# Minibinder design against a Vibrio jasicida DUF4019 protein

The target is a DUF4019 domain-containing protein from Vibrio jasicida, possibly one domain of it. Its binding site spans a sheet, neighbouring helices and a proline-rich loop.

Target sequence: MFRKLLILMMLWPFSVLASSGSSTQSALDWLKLVDDSQYQQSWIESSSLFQEQVSEQTWLGAMNSIRAPLAKVNSRKKISEEEMQSPPNVPAGEYVVFQFKTSFANKDDAIETVTVVKQDMQWRVVGYFIK

Starting binder, 83 residues: EELKGYTLKFNSKNGFAVGPFVLPVKKDDKYYSLYLVIYADGIAKILSTKEVSEKEAKEVEKFSKLIIELFEEEDIEKILEKL

Predicted complex (target, then binder):
């Protein structure tokens, strides 16, 4: 007896579930704001931890002086992802540290480090580092 | 907390960072976690310090990948003298 309805496997909406609410997708969505020079919006969508320590004006100045000269992203690949629940000596919470290998038009072989924290059921950026 | 509010300068040619970060350091046989804010203008400010276990320090390293390279050895040594 053959179950020829294996086509029902095509009913699995894996792609829909994988894209929604993930910490990786949140980091990439935030990076898209930065890449598109939407620096004000990237600050607005950052975590309260970030906003409390870094003013919008400081962030805009940093992005215009450091990130903007790197220009267009040619490629970006996630190379690590590290989770930590309430690490010592930081505000309690769920944290994920991402590293991306990124090629910019004006800088090859950069490493972008993006840290996110879960805040009100959303992943929001806490820190940004480029080497 | 003797180091709260202590400021550091760093050489931005070693990288660029903005926001709060953690930095594990070792003095003698003790380990510490530094909670600090990095500003794009080459200044960092320590918000708090805490003695931690070696295991906890290794976990904190996950959050500080490459951040230690922003700072000159002399500046780190000044922090260690105050711990």
């Amino acid at each position: 007896m053959f179950r020829k309805l294996l086509i029902l496997m095509m009913l699995w909406p894996f792609s829909v579930l994988a894209s929604s609410g993930s910490s990786t997708q949140s980091a990439l969505d935030w990076l898209k704001l930065v890449d598109d020079s939407q620096y004000q919006q990237s600050w607005i969508e950052s975590s309260s931890l970030f906003q409390e320590q870094v003013s919008e004006q400081t962030w805009l100045g940093a992005m215009n002086s450091i990130r903007a000269p790197l220009a267009k992203v040619n490629s970006r690949k996630k190379i690590s992802e590290e989770e930590m629940q309430s690490p010592p000596n930081v505000p309690a919470g769920e944290y994920v540290v991402f590293q991306f290998k990124t090629s910019f038009a004006n800088k090859d072989d950069a490493i972008e480090t993006v840290t996110v924290v879960k805040q009100d059921m959303q992943w929001r950026v806490v820190g940004y580092f480029i080497k | 907390e003797e180091l709260k509010g202590y400021t550091l300068k760093f050489n931005s040619k070693n990288g660029f960072a903005v926001g709060p970060f953690v930095l594990p350091v070792k003095k003698d046989d003790k380990y510490y976690s530094l909670y600090l804010v990095i500003y794009a203008d080459g200044i960092a400010k320590i918000l708090s310090t805490k003695e931690v276990s070696e295991k906890e320090a290794k976990e904190v390293e996950k959050f500080s990948k490459l951040i230690i390279e922003l700072f000159e050895e002399e500046d780190i040594e000044k922090i260690l003298e105050k711990l």

All structures and binding changes here come from computation, not from experiments. At the start, the binder's second strand pairs with the target's backbone at Y128 and I130. Each design is compared with the baseline, the best so far, and its mutations are dropped unless it becomes the new baseline. Mutated positions are always the binder's.

## 1. L47→N/K65→R

Strand residue L47 packs on target Q53, while helix residue K65 forms a salt bridge with target E82 and touches Q99. Predicted affinity after these mutations is lower. N47 hydrogen-bonds to target Q53, but R65, though still positive, finds no steady partner. Losing either the nonpolar packing or the salt bridge could explain the drop.

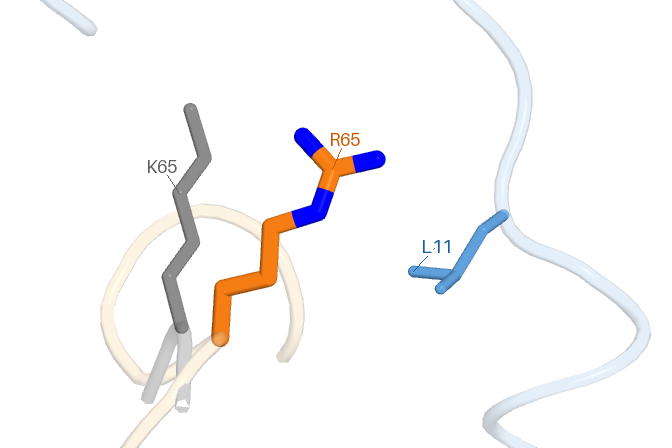
K65→R with target L11, old binder overlaid on the new pose; close-ups show old side chains gray, new ones orange and target residues blue. The close-ups each come from a single predicted structure, whose polar contacts are dashed; only those that persist from model to model count as bonds in the text.

## 2. T49→I/E56→P

Strand residue T49 grazes target N89, and E56, in the first helix, rests on target P88. The pair has essentially no effect on modelled binding. Both replacements keep those contacts, suggesting that E56's charge is dispensable.

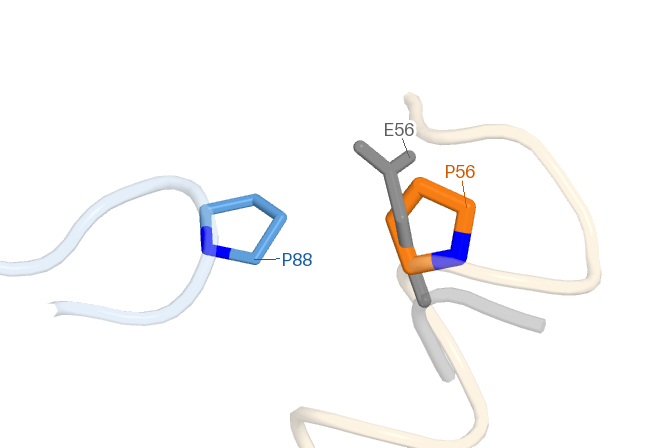
E56→P beside target P88.

## 3. L34→K/S48→Q/L70→I

In the sheet, L34 brushes target N89 and S48 hydrogen-bonds to it; helix residue L70 packs on target F129. This variant is predicted to bind less strongly. K34, Q48 and I70 keep the same neighbours, but the pose shifts, separating binder P20, F21 and Y35 from target F50, G127 and V90 respectively. No single mutation can be blamed.

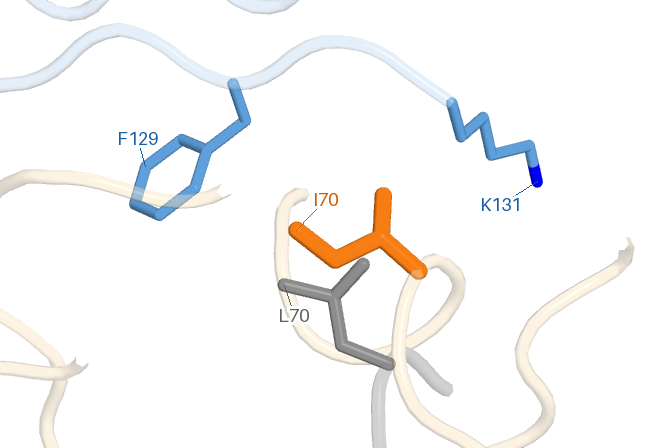
L70→I with target F129 and K131, old binder overlaid on the new pose.

## 4. V52→A/L70→R

Loop residue V52 lies against target P88, and L70 against target F129. The computed consequence for complex formation is a loss. Both new residues make only glancing contact. Alanine is probably too short, and arginine may suit neither the nonpolar patch nor the nearby positive charge of target K131.

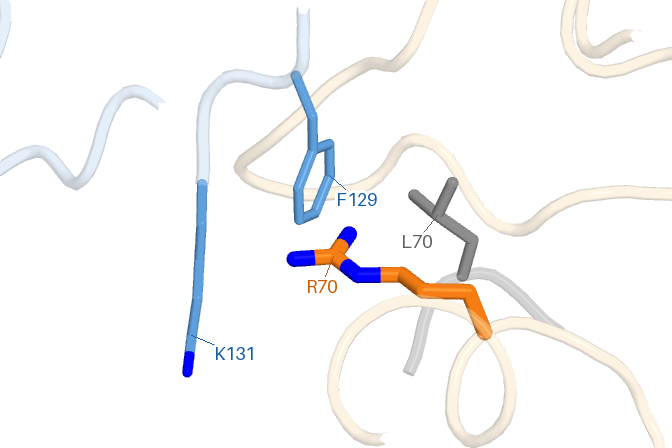
L70→R near target F129 and K131.

## 5. L34→Y/V37→L

L34 has little contact with target N89, while V37, on the same strand, packs on target Q53. Affinity is predicted to fall. Y34 stays peripheral and L37 additionally reaches target V54, but the pose moves and binder P20 and F21 lose contacts. The extra bulk may prevent close seating.

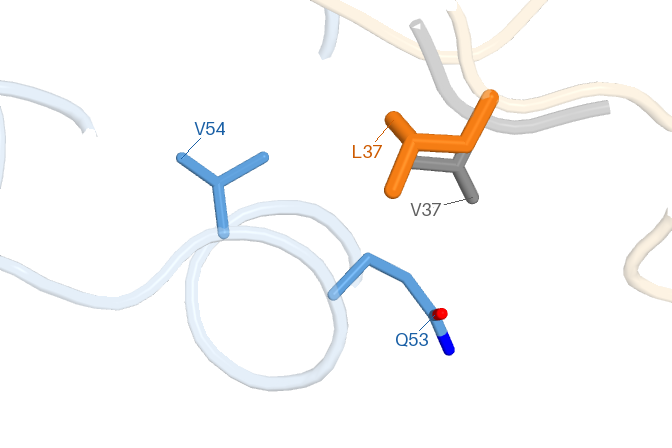
V37→L with target Q53 and V54.

## 6. K50→A/V60→I

Strand residue K50 leans on target N89, and helix residue V60 on target P88. These mutations improve predicted binding and give a new baseline. A50 still touches target N89, and I60 now packs on target P87. Binder S33 gains a hydrogen bond to target N89, and V22 reaches target M84. Together the mutations may seat the proline-rich loop better.

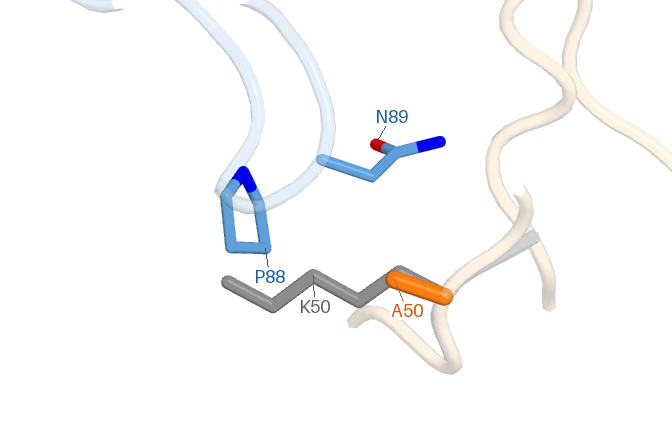
K50→A beside target P88 and N89.

## 7. V22→A/T49→A

Strand residue V22 packs on target M84 and V90, whereas T49 only skims target N89. The variant is expected to bind more weakly. A49 remains marginal, A22 hardly reaches the target, and neighbouring F21 leaves target Y128 and F129. Alanine at 22 probably underfills a hydrophobic space.

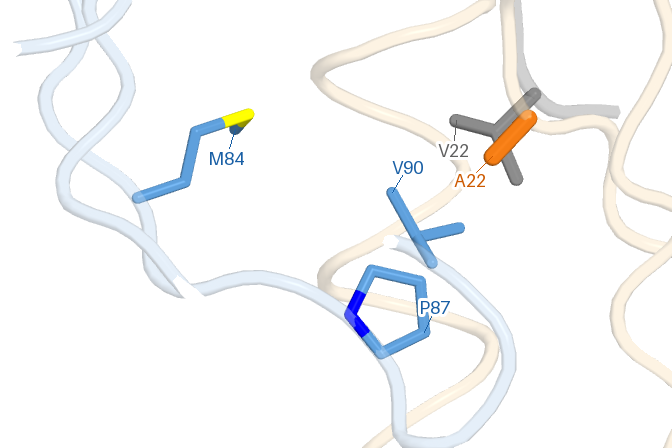
V22→A with target M84, P87 and V90.

## 8. F21→L/A50→I

Strand residue F21 lies across target G127, Y128 and F129, and A50 touches target N89. The modelled result is a large loss of binding. L21 retains only a faint contact with target F129. I50 reaches target P88, but binder S33 and S48 lose hydrogen bonds to target N89. Glycine leaves a flat opening that likely suits a ring, and isoleucine may crowd the loop.

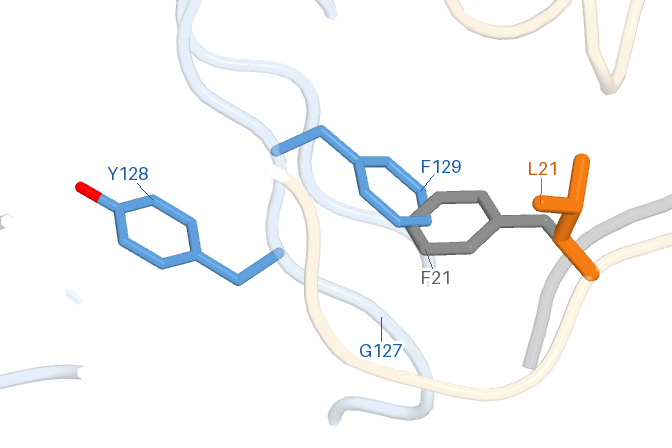
F21→L over target G127, Y128 and F129.

## 9. Y35→H/E69→K

Strand residue Y35 covers target V90 and P91, and helix residue E69 forms a salt bridge with target K131. Computed affinity turns out lower. H35 keeps target V90 and hydrogen-bonds to the N89 backbone, but misses P91. K69 has no steady contact. The smaller ring and the charge reversal are both plausible causes.

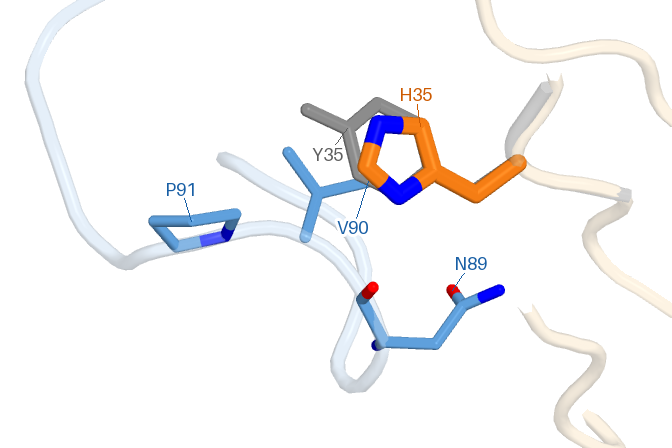
Y35→H with target N89, V90 and P91.

## 10. F16→I/Y39→F

F16 packs on target I66 and pairs with the I130 backbone; strand residue Y39 hydrogen-bonds to the backbone of target Q53. The mutations strengthen modelled binding, and this design becomes the baseline. I16 preserves both interactions, while F39 trades the hydrogen bond for packing on target T58. Isoleucine's preference for strands and the new nonpolar contact may each help.

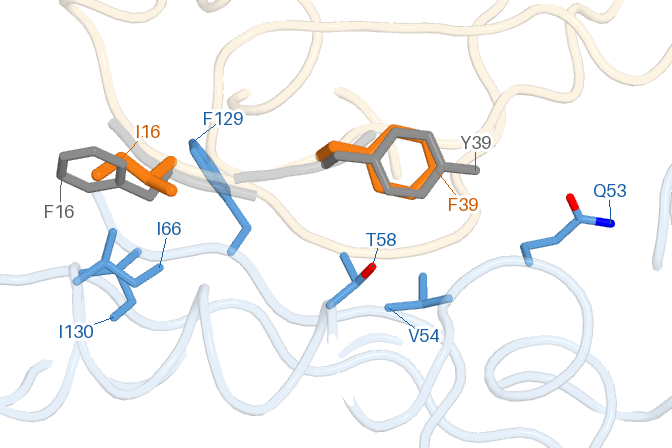
F16→I and Y39→F with target Q53, V54, T58, I66, F129 and I130.

## 11. Y35→Q/F63→H/E69→W

Y35 packs on target V90 and P91, loop residue F63 on target E82, E83, M84 and V97, and E69 pairs with target K131. This variant is predicted to bind much less strongly. Q35 loses target P91, and H63 loses V97 while hydrogen-bonding to the E83 backbone. W69 swaps the salt bridge for packing on target F129 and K131. Polar replacements at two hydrophobic patches are a likely cost.

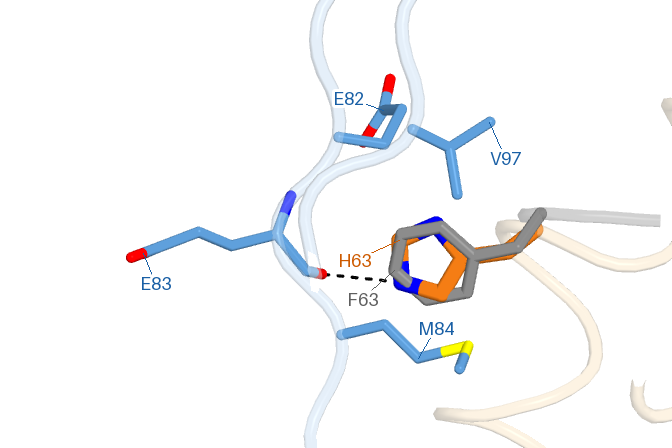
F63→H with target E82, E83, M84 and V97.

## 12. A17→Y/T49→S

A17, on the pairing strand, touches target F129, and T49 sits at the fringe of target N89. The predicted effect on binding is a loss. S49 changes little. Y17 spreads over target G127, Y128 and F129, and binder F21 loses those same contacts, so the two rings appear to compete for one surface.

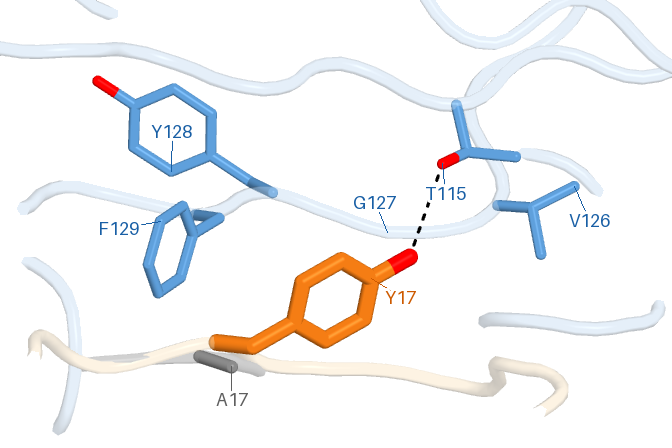
A17→Y with target T115 and V126 to F129.

## 13. N14→K/V22→I

Loop residue N14 lightly touches target F129 and K131, while V22 contacts target M84 and V90. Modelled affinity comes out lower. K14 brings a like charge near target K131, and I22 keeps target V90 but loses M84. With alanine also in a losing design, position 22 may be sized for valine.

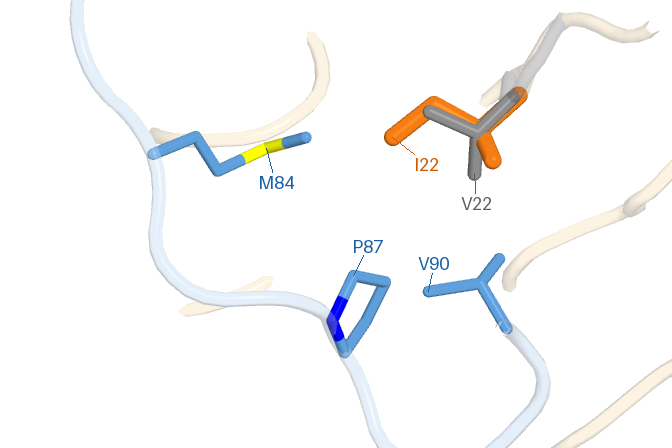
V22→I with target M84, P87 and V90.

## 14. E59→M/F63→P

Helix residue E59 has no steady target contact, and F63 spans target E82 to M84 and V97. The pair weakens predicted binding. M59 reaches target P87 and P63 keeps target M84 and V97, but binder F21 leaves target Y128 and F129. This design alone cannot show which mutation is responsible.

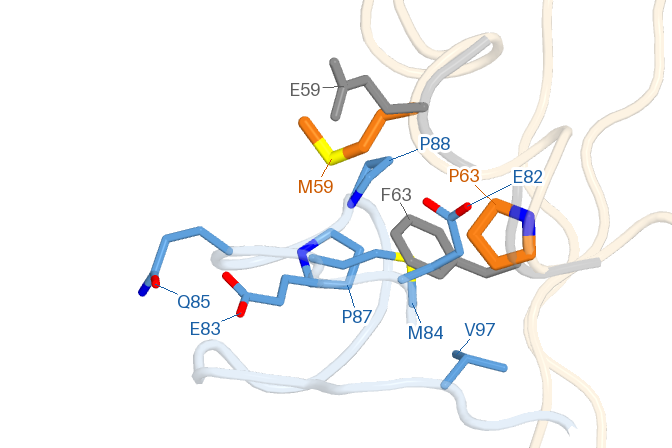
F63→P and E59→M with target E82 to Q85, P87, P88 and V97.

## 15. L8→I/F10→Y/F63→P

L8 and F10, on the first strand, make no lasting target contact; F63 again starts against target E82 to M84 and V97. The variant is expected to bind more strongly and becomes the baseline. I8 and Y10 stay off the interface, and P63 packs on target M84 and V97. Binder K62 gains a salt bridge with target E82, while E69 loses its bridge with target K131. Since P63 also appears in design 14, its effect seems to depend on the accompanying mutations. Contacts alone do not explain the gain.

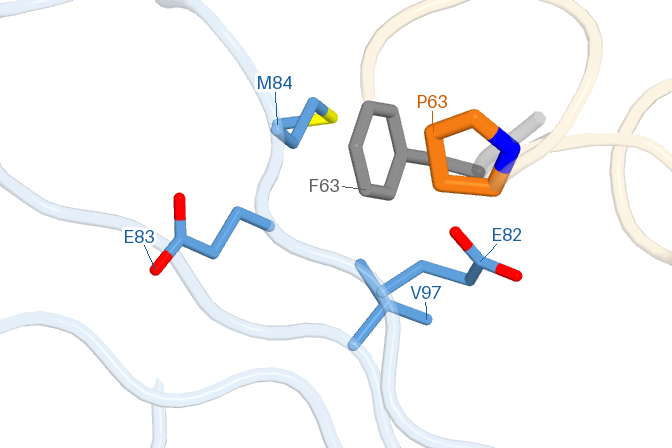
F63→P with target E82, E83, M84 and V97.

## 16. V37→T/L70→M

V37 rests on target Q53, and L70 on target F129. The computed consequence for binding is no real difference. T37 keeps its packing and adds a hydrogen bond to target Q53, while M70 stays on target F129. Threonine matches valine's shape and methionine is flexible and nonpolar, which probably explains the tolerance.

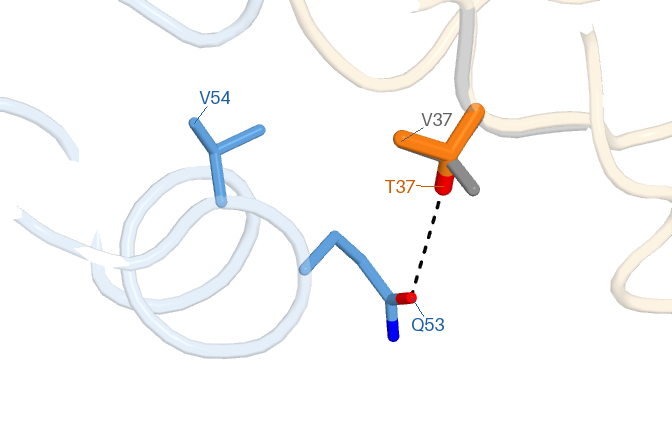
V37→T with target Q53 and V54.

## 17. Y35→D/E56→R

Y35 sits on target V90 and P91, and E56 now only grazes target P88. Predicted affinity is far lower. The binder cannot be placed with confidence, so new contacts are unknown. A short, charged side chain against a hydrophobic patch makes D35 the likelier cause, though R56 may contribute.

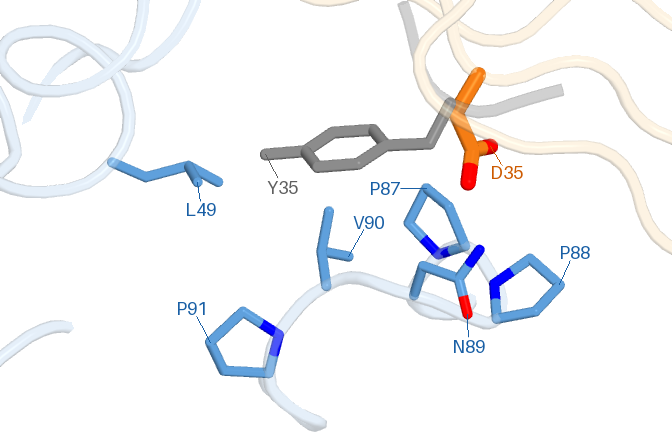
Y35→D with target L49 and P87 to P91.

## The final design

Design 15 is the best overall, carrying L8→I/F10→Y/F16→I/Y39→F/K50→A/V60→I/F63→P. Its interface is confidently modelled, and it is predicted to bind far better than the starting binder.

Final sequence: EELKGYTIKYNSKNGIAVGPFVLPVKKDDKYYSLYLVIFADGIAKILSTAEVSEKEAKEIEKPSKLIIELFEEEDIEKILEKL

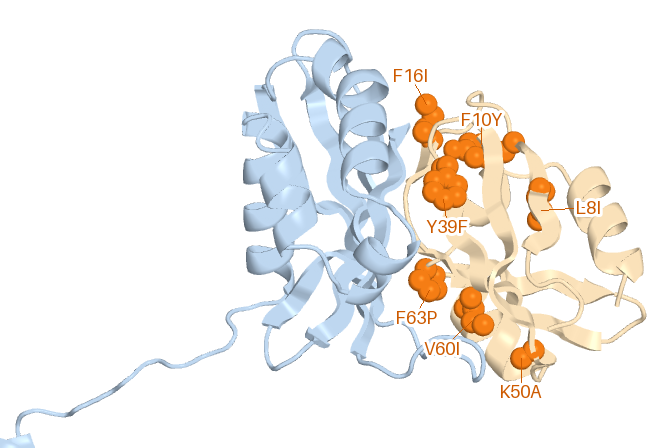
The final complex, target pale blue and binder pale orange, with side chains that differ from the start as orange spheres.

## What the target wants from a binder

The predictions favor a nonpolar strand paired with target Y128 and I130, with isoleucine at binder position 16, a small residue at 17 and V18 against target F50, V54 and W59. Beside it, they favor an aromatic ring at 21 over target G127 and valine at 22. Target F129 suits leucine or methionine at binder 70.

Around the target's proline-rich loop, they favor binder Y35 on V90 and P91, I60 on P87, V52 on P88, and small residues at N89: hydrogen-bonding S33 and S48, plus A50. Binder 37 does best valine-sized, F39 packs on target T58, and a lysine can pair with target E82.

Most substitutions were tested in groups, so individual lessons are tentative. The predictions argue against extra bulk at binder 17, 37 and 50, smaller or more polar replacements for F21 and Y35, and positive charge near target K131. A new contact is unlikely to help if it displaces F21.